Design review of a minibinder against an MGMT family protein

The target is an MGMT family protein from Mammaliicoccus sciuri.

Target sequence: MNSSPFNETVWQALTKIPYGETTTYSDLANKINKPNAVRAVASAIGKNPLNIVIPCHRVIGKDGQLRGYRGGLEMKQSLLELESRHTHLS

Starting binder sequence: SREAKIQEAEREGRRQFDAFVAKSGDPNATFTIERHEVIKYMVFFRVRVIINGETTLYSYGARLEEPNQ

Structure prediction before any mutation:
């Protein structure tokens, strides 16, 4: 039995953020119908067991700030820039 | 060496994507690690994954230096 269905719900929602796009912590909380759980969403993102395959770098603050990332903010920024460039490649 | 560290980071990504596609339920699922880019003490990869005929792109990074140095 899975002991944290909230975390799994958050991770499932993360997988739906398209490559080259971002969402906010608040929008993600709204998407899972838990609009008052923004801090819990951020905590679940940090507990992601497959940080390579689940795109937690695509979630940012509503003000555009990166907030945090397990590999550091420099890595998060680089990942977002890389994905943005590739969205426009032909 | 730096090159050895890049290859190690690529192998870690292969390990995680191997497990990921194995869990997909698609016996034809595959992935390709297409490119790396080195920025200061970090290396970045782009990965193309095909599951049930659907292509999804991923990016990941890894550090080239030990955190405890």
């Amino acid at each position: 039995m899975n002991s944290s269905p909230f975390n799994e719900t958050v991770w499932q929602a993360l997988t739906k953020i398209p490559y080259g796009e971002t969402t906010t912590y608040s929008d993600l909380a709204n998407k899972i119908n838990k609009p008052n759980a923004v801090r819990a969403v951020a905590s679940a993102i940090g507990k992601n067991p497959l940080n390579i395959v689940i795109p937690c770098h695509r979630v940012i603050g509503k003000d555009g700030q990166l907030r945090g990332y397990r590999g550091g903010l420099e890595m998060k920024q680089s990942l977002l820039e890389l994905e943005s460039r590739h969205t426009h490649l032909s | 060496s730096r090159e050895a560290k890049i290859q190690e980071a690529e192998r870690e990504g292969r390990r995680q994507f191997d497990a990921f596609v194995a869990k997909s339920g698609d016996p034809n699922a595959t992935f390709t690690i297409e490119r790396h880019e080195v920025i200061k003490y970090m290396v970045f990869f782009r990965v193309r994954v095909i599951i049930n005929g659907e292509t999804t792109l991923y990016s990941y990074g890894a550090r080239l230096e030990e955190p405890n140095q």

All structures and outcomes described here are computed predictions, and none has been checked by experiment.

Trial 1 mutates binder tyrosine 60 to valine and alanine 62 to leucine. Computed binding goes down sharply. In the parent, both sit on the third strand, Tyr60 against target Ile52 and Ala62 just reaching target Met75. The mutant cannot be placed reliably on the target, so its contacts offer no explanation.

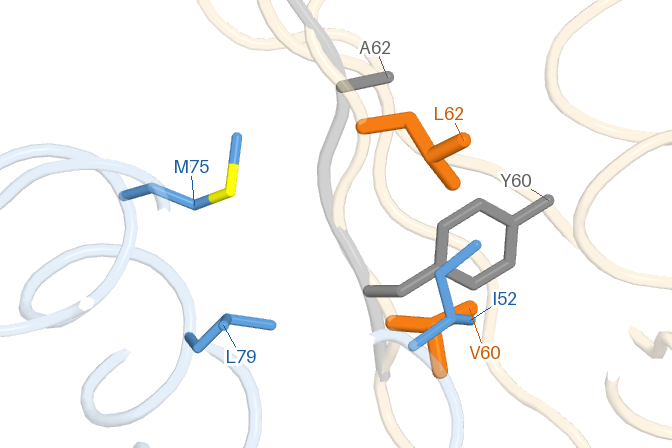
Binder tyrosine 60 to valine and alanine 62 to leucine, with old side chains gray, new ones orange, and target Ile52, Met75 and Leu79 blue. In every panel, a dashed line is a polar contact in that particular model; some don't hold up in repeat predictions, and the text doesn't count them.

Trial 2 changes binder valine 21 to isoleucine, isoleucine 39 to histidine, arginine 46 to leucine and leucine 57 to tryptophan. The result is a better predicted binder and becomes the parent. On the second strand, Arg46 only grazes target Tyr19 and His86, whereas Leu46 rests against target Tyr19 and Leu89. On the third, Trp57 keeps leucine's contact with target Tyr19 and also reaches Leu89. Binder positions 21 and 39 make no lasting contact, so broader hydrophobic coverage is the likely benefit, though no mutation is isolated.

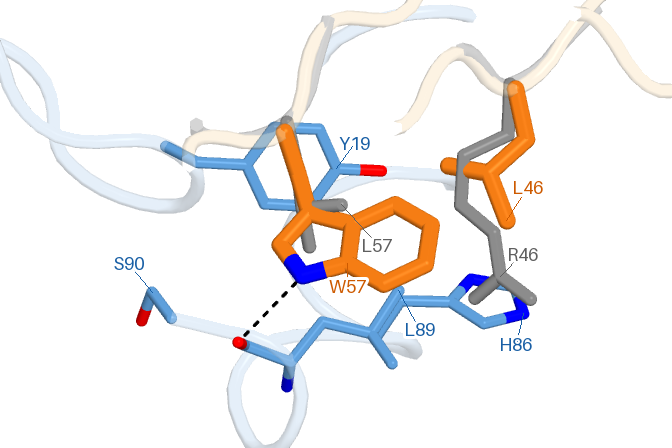
Binder leucine 57 to tryptophan and arginine 46 to leucine, with target Tyr19, His86 and Leu89.

Trial 3 applies tyrosine 60 to valine and alanine 62 to leucine to the new parent. The pair is expected to reduce affinity. Both new side chains touch target Ile52, but Phe17 in the binder's helix loses its contact there, and binder His36 leaves target Leu82 and His86. Two aliphatic residues may be a poor substitute for the aromatic ring.

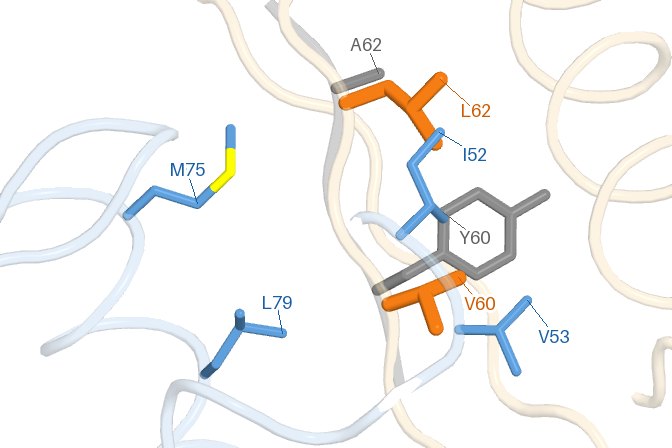
Binder tyrosine 60 to valine and alanine 62 to leucine, with target Ile52, Val53 and Met75.

Trial 4 mutates binder glutamate 12 to proline, glutamate 37 to histidine, tyrosine 58 to phenylalanine and arginine 63 to isoleucine. Computed binding is about the same, and the parent stays. Pro12 largely withdraws from target Ile52, and His37 gives up a salt bridge to target Arg85. Phe58 still meets target Val53, Ile63 settles against target Met75, and binder Lys40 and Tyr41 gain polar contacts with target Glu74. The gains and losses may cancel.

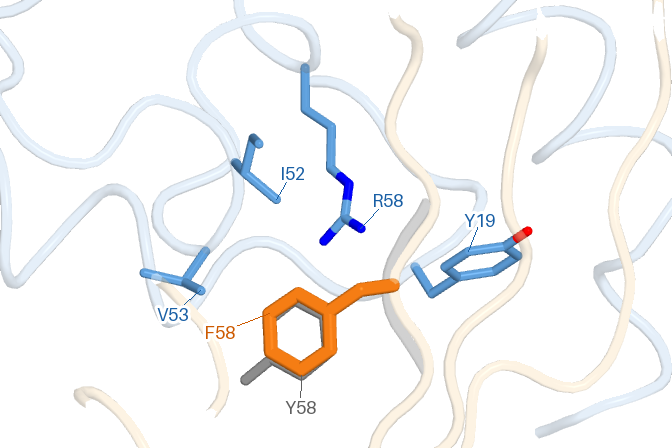
Binder tyrosine 58 to phenylalanine, with target Tyr19, Ile52, Val53 and Arg58.

Trial 5 changes binder glutamine 16 to glutamate, histidine 36 to glutamate, phenylalanine 44 to leucine and leucine 46 to arginine. Predicted affinity holds level, and none is kept. Position 16 shifts its hydrogen bond from the backbone of target Ile52 to that of Val53, while Glu36 retains one to target His86. Leu44 loses target Met75. Arg46 leaves target Leu89 but hydrogen bonds to target Tyr19 and His86, so polar contacts may compensate for lost packing.

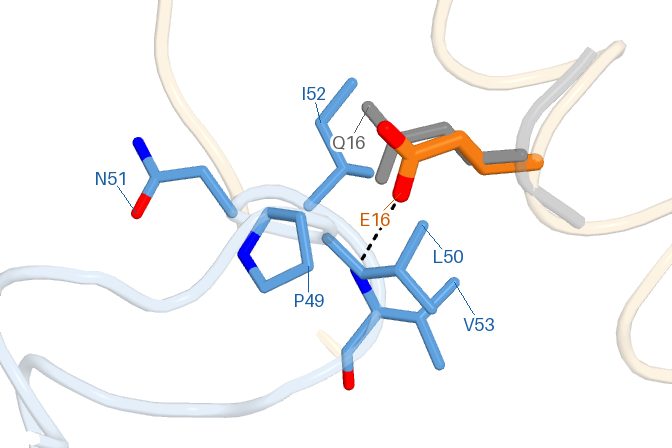
Binder glutamine 16 to glutamate, with target Leu50, Asn51, Ile52 and Val53.

Trial 6 pairs binder phenylalanine 44 to leucine with alanine 62 to leucine. The mutant is a comparable predicted binder and does not replace the parent. Leu44, on the second strand, loses target Met75 but still covers Ser78, Leu79 and Leu82 on the target helix, suggesting that a ring is optional here. Leu62, like alanine, only brushes target Met75.

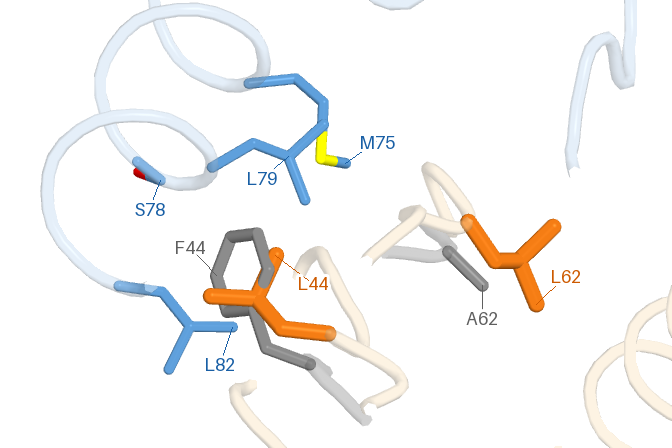
Binder phenylalanine 44 to leucine and alanine 62 to leucine, with target Met75, Ser78, Leu79 and Leu82.

Trial 7 mutates glycine 13 to leucine and phenylalanine 20 to methionine in the binder's helix. This makes a far poorer predicted binder. Position 13 still grazes target Ile52 and position 20 still meets target Val53, so local contacts do not explain the drop. Farther away, binder His36 loses its packing against target Leu82 and His86. Crowding at position 13 or loss of the rigid ring could disturb how the binder sits.

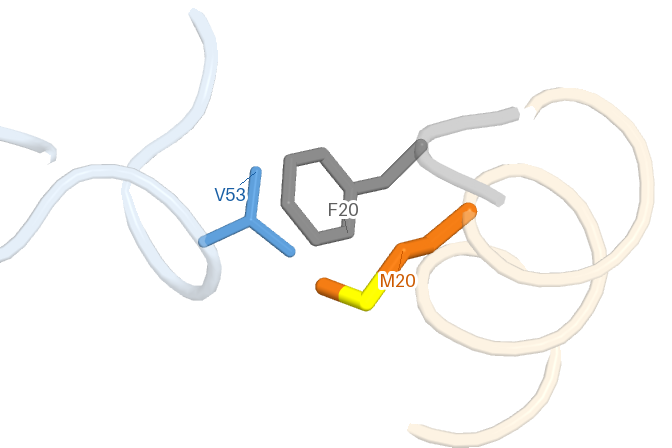
Binder phenylalanine 20 to methionine, with target Val53.

Trial 8 changes binder phenylalanine 17 to methionine and serine 59 to tryptophan. Computed binding goes down. Met17 keeps target Ile52 and Val53. Trp59 keeps a hydrogen bond to target Tyr19 and trades contact with target Glu83 for packing against Tyr19, Leu82 and His86. Binder His36 loses those last two partners, and binder Gln16 loses target Leu50. The bulky indole may displace its neighbours, although the methionine could also be responsible.

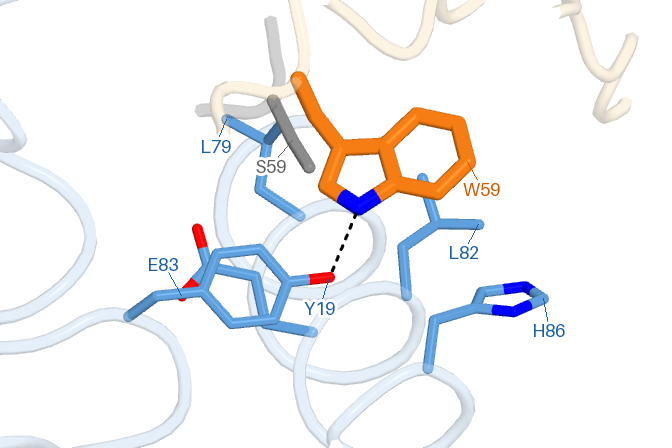
Binder serine 59 to tryptophan, with target Tyr19, Leu82, Glu83 and His86.

Trial 9 combines binder histidine 39 to lysine with phenylalanine 44 to leucine. Little change in affinity is expected, and the parent is retained. Lys39 reaches from a loop to hydrogen bond with target Ser78, where histidine has no regular partner. Leu44 covers only target Ser78 and Leu79, a smaller footprint that may offset the new bond.

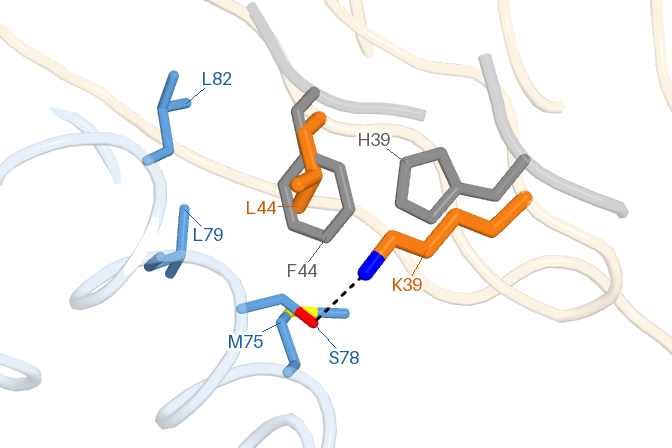
Binder phenylalanine 44 to leucine and histidine 39 to lysine, with target Met75, Ser78, Leu79 and Leu82.

Trial 10 mutates binder tyrosine 58 to histidine and proline 67 to glutamate. Computed binding goes up, and both are carried forward. Where Tyr58 leans on target Val53, His58 hydrogen bonds to its backbone. Binder Ser59 gains packing against target Tyr19, though binder His36 and Phe44 lose some contacts. Loop position 67 has no consistent target contact either way, making the hydrogen bond the likelier, but unproven, cause.

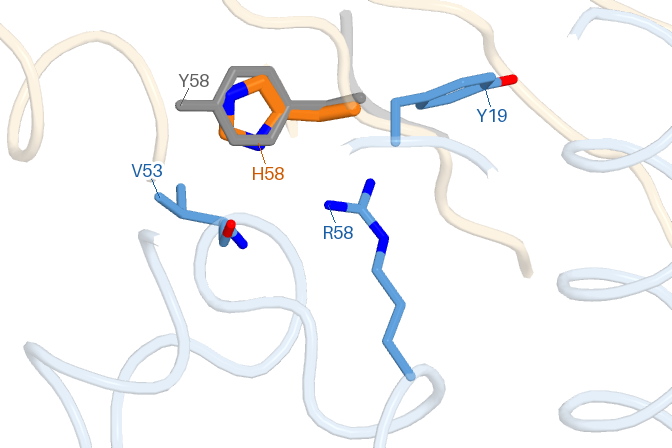
Binder tyrosine 58 to histidine, with target Tyr19, Val53 and Arg58.

Trial 11 changes binder tryptophan 57 to glutamate and arginine 63 to serine. Together they are expected to reduce affinity greatly. Glu57 still touches target Tyr19 and bonds to target His86, but loses target Leu89, while binder Leu46 parts from both Tyr19 and Leu89. Ser63 lacks arginine's hydrogen bond to the backbone of target Gly71. A carboxylate probably suits the hydrophobic cluster poorly, though both mutations may contribute.

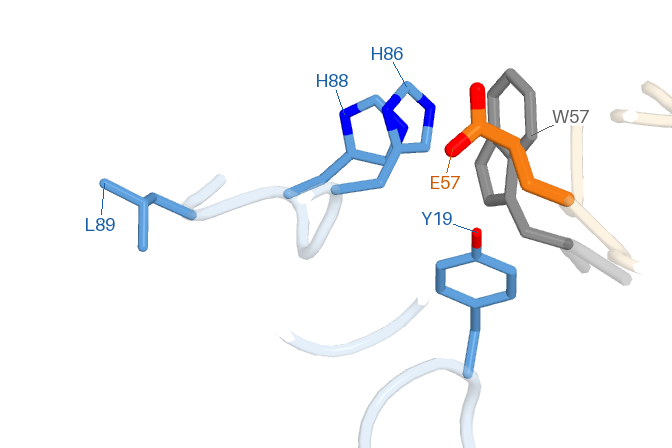
Binder tryptophan 57 to glutamate, with target Tyr19, His86 and Leu89.

Trial 12 mutates methionine 42 to phenylalanine and leucine 46 to isoleucine on the binder's second strand. A better predicted binder results and takes over as parent. Phe42 meets target Glu74 and Met75, as methionine does, while position 46 moves from target Tyr19 and Leu89 to Leu82 and His86. A rigid ring and a strand-favoring branched residue may fit the target helix better. The gain comes despite binder Arg63 losing its bond to target Gly71 and binder Glu67 approaching the like-charged target Glu74.

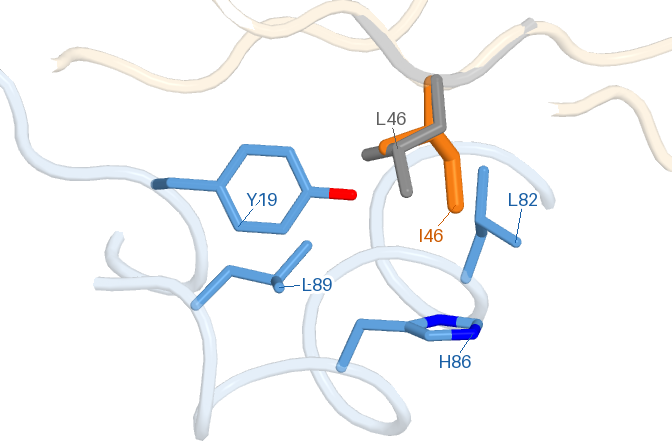
Binder leucine 46 to isoleucine, with target Tyr19, Leu82, His86 and Leu89.

Trial 13 introduces tyrosine 60 to valine and alanine 62 to leucine into this parent. Computed binding falls steeply. As in trial 3, both new residues contact target Ile52 while binder Phe17 loses it. The repetition suggests that this target residue is best enclosed by aromatic side chains.

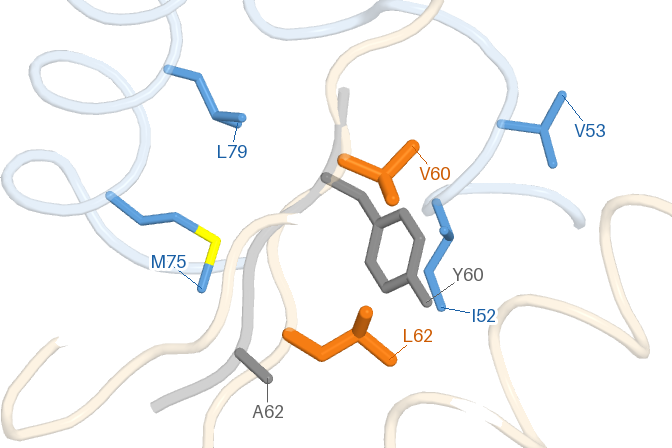
Binder tyrosine 60 to valine and alanine 62 to leucine, with target Ile52, Val53, Met75 and Leu79.

Trial 14 changes binder phenylalanine 20 to leucine, tryptophan 57 to aspartate, histidine 58 to tyrosine and serine 59 to threonine. The mutant is a much poorer predicted binder. In the parent, Phe20 and His58 engage target Val53, Trp57 and Ser59 engage target Tyr19, and Trp57 also hydrogen bonds with target Arg58 and Leu89. No dependable model of the mutant complex emerges, so the loss cannot be traced to any one mutation.

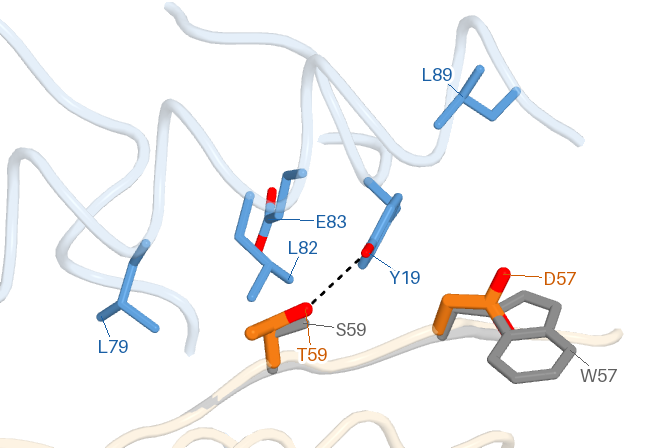
Binder serine 59 to threonine and tryptophan 57 to aspartate, with target Tyr19, Glu83 and Leu89.

Trial 15 mutates binder phenylalanine 44 to leucine and isoleucine 46 to leucine. Computed binding is essentially unchanged, leaving the parent in place. Leu44 keeps target Ser78, Leu79 and Leu82, and Leu46 keeps target His86 while exchanging Leu82 for Tyr19. Binder Trp57 shifts its packing from target Leu89 to His86. This surface seems to accept several hydrophobic arrangements.

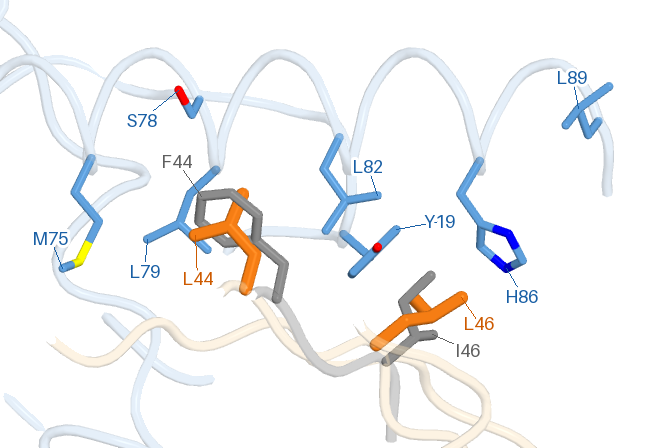
Binder phenylalanine 44 to leucine and isoleucine 46 to leucine, with target Tyr19, Ser78, Leu79, Leu82 and His86.

Trial 16 pairs binder phenylalanine 44 to leucine with tyrosine 60 to valine. The combination is expected to reduce affinity. Both positions keep their target partners, but binder Gln16, Glu37 and Trp57 lose packing against target Leu50, Leu82 and Leu89, respectively, despite some gains elsewhere. Because Leu44 is tolerated in other trials and every Val60 variant fares worse, valine is the likelier cause.

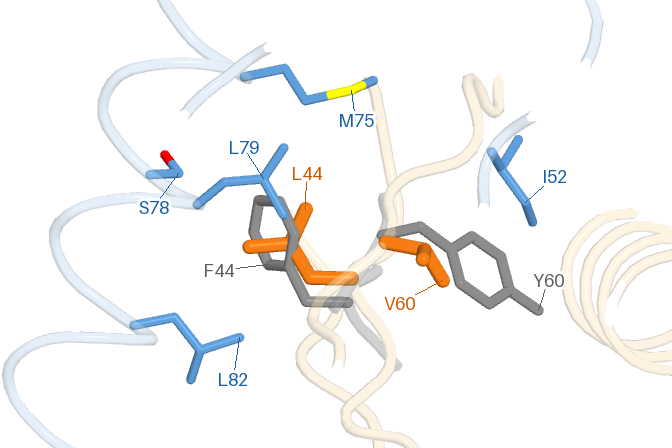
Binder phenylalanine 44 to leucine and tyrosine 60 to valine, with target Ile52, Ser78, Leu79 and Leu82.

The best design is that of trial 12, which builds on trials 2 and 10. It is a far better predicted binder than the starting design, and its interface is modelled with confidence.

Final binder sequence: SREAKIQEAEREGRRQFDAFIAKSGDPNATFTIERHEVHKYFVFFIVRVIINGETTWHSYGARLEEENQ

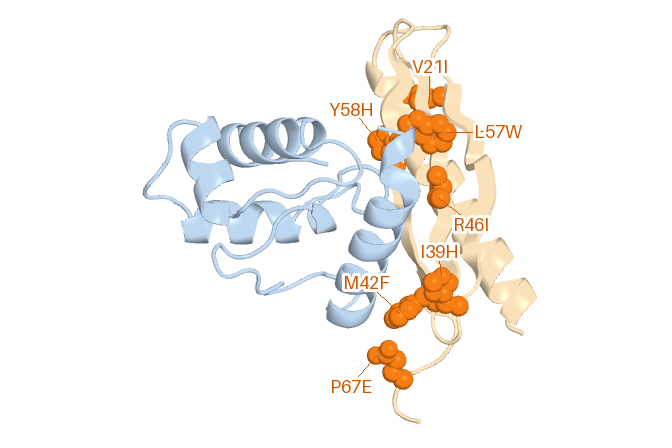
The final complex, with the target pale blue, the binder pale orange, and side chains that differ from the start as orange spheres.

The predictions favor a binder that surrounds target Ile52 and Val53 with aromatic residues, here Phe17, Phe20 and Tyr60, while binder Gln16 and His58 hydrogen bond to that loop's backbone. Along the target surface from Glu74 to His86, they favor hydrophobic binder side chains: phenylalanine at 42, phenylalanine or leucine at 44, and isoleucine or leucine at 46. Binder Arg35 and Glu37 add polar contacts to target His86 and Arg85, although the salt bridge appears replaceable. Binder Trp57 covers target Tyr19 and Leu89, with the small, polar binder Ser59 bonding to Tyr19 beside it.

The predictions disfavor binders with valine at 60 or an acidic residue at 57. They also advise caution with bulk at 13 or 59 and with removing the rings at 17 or 20, though each of these changes is seen only alongside other mutations.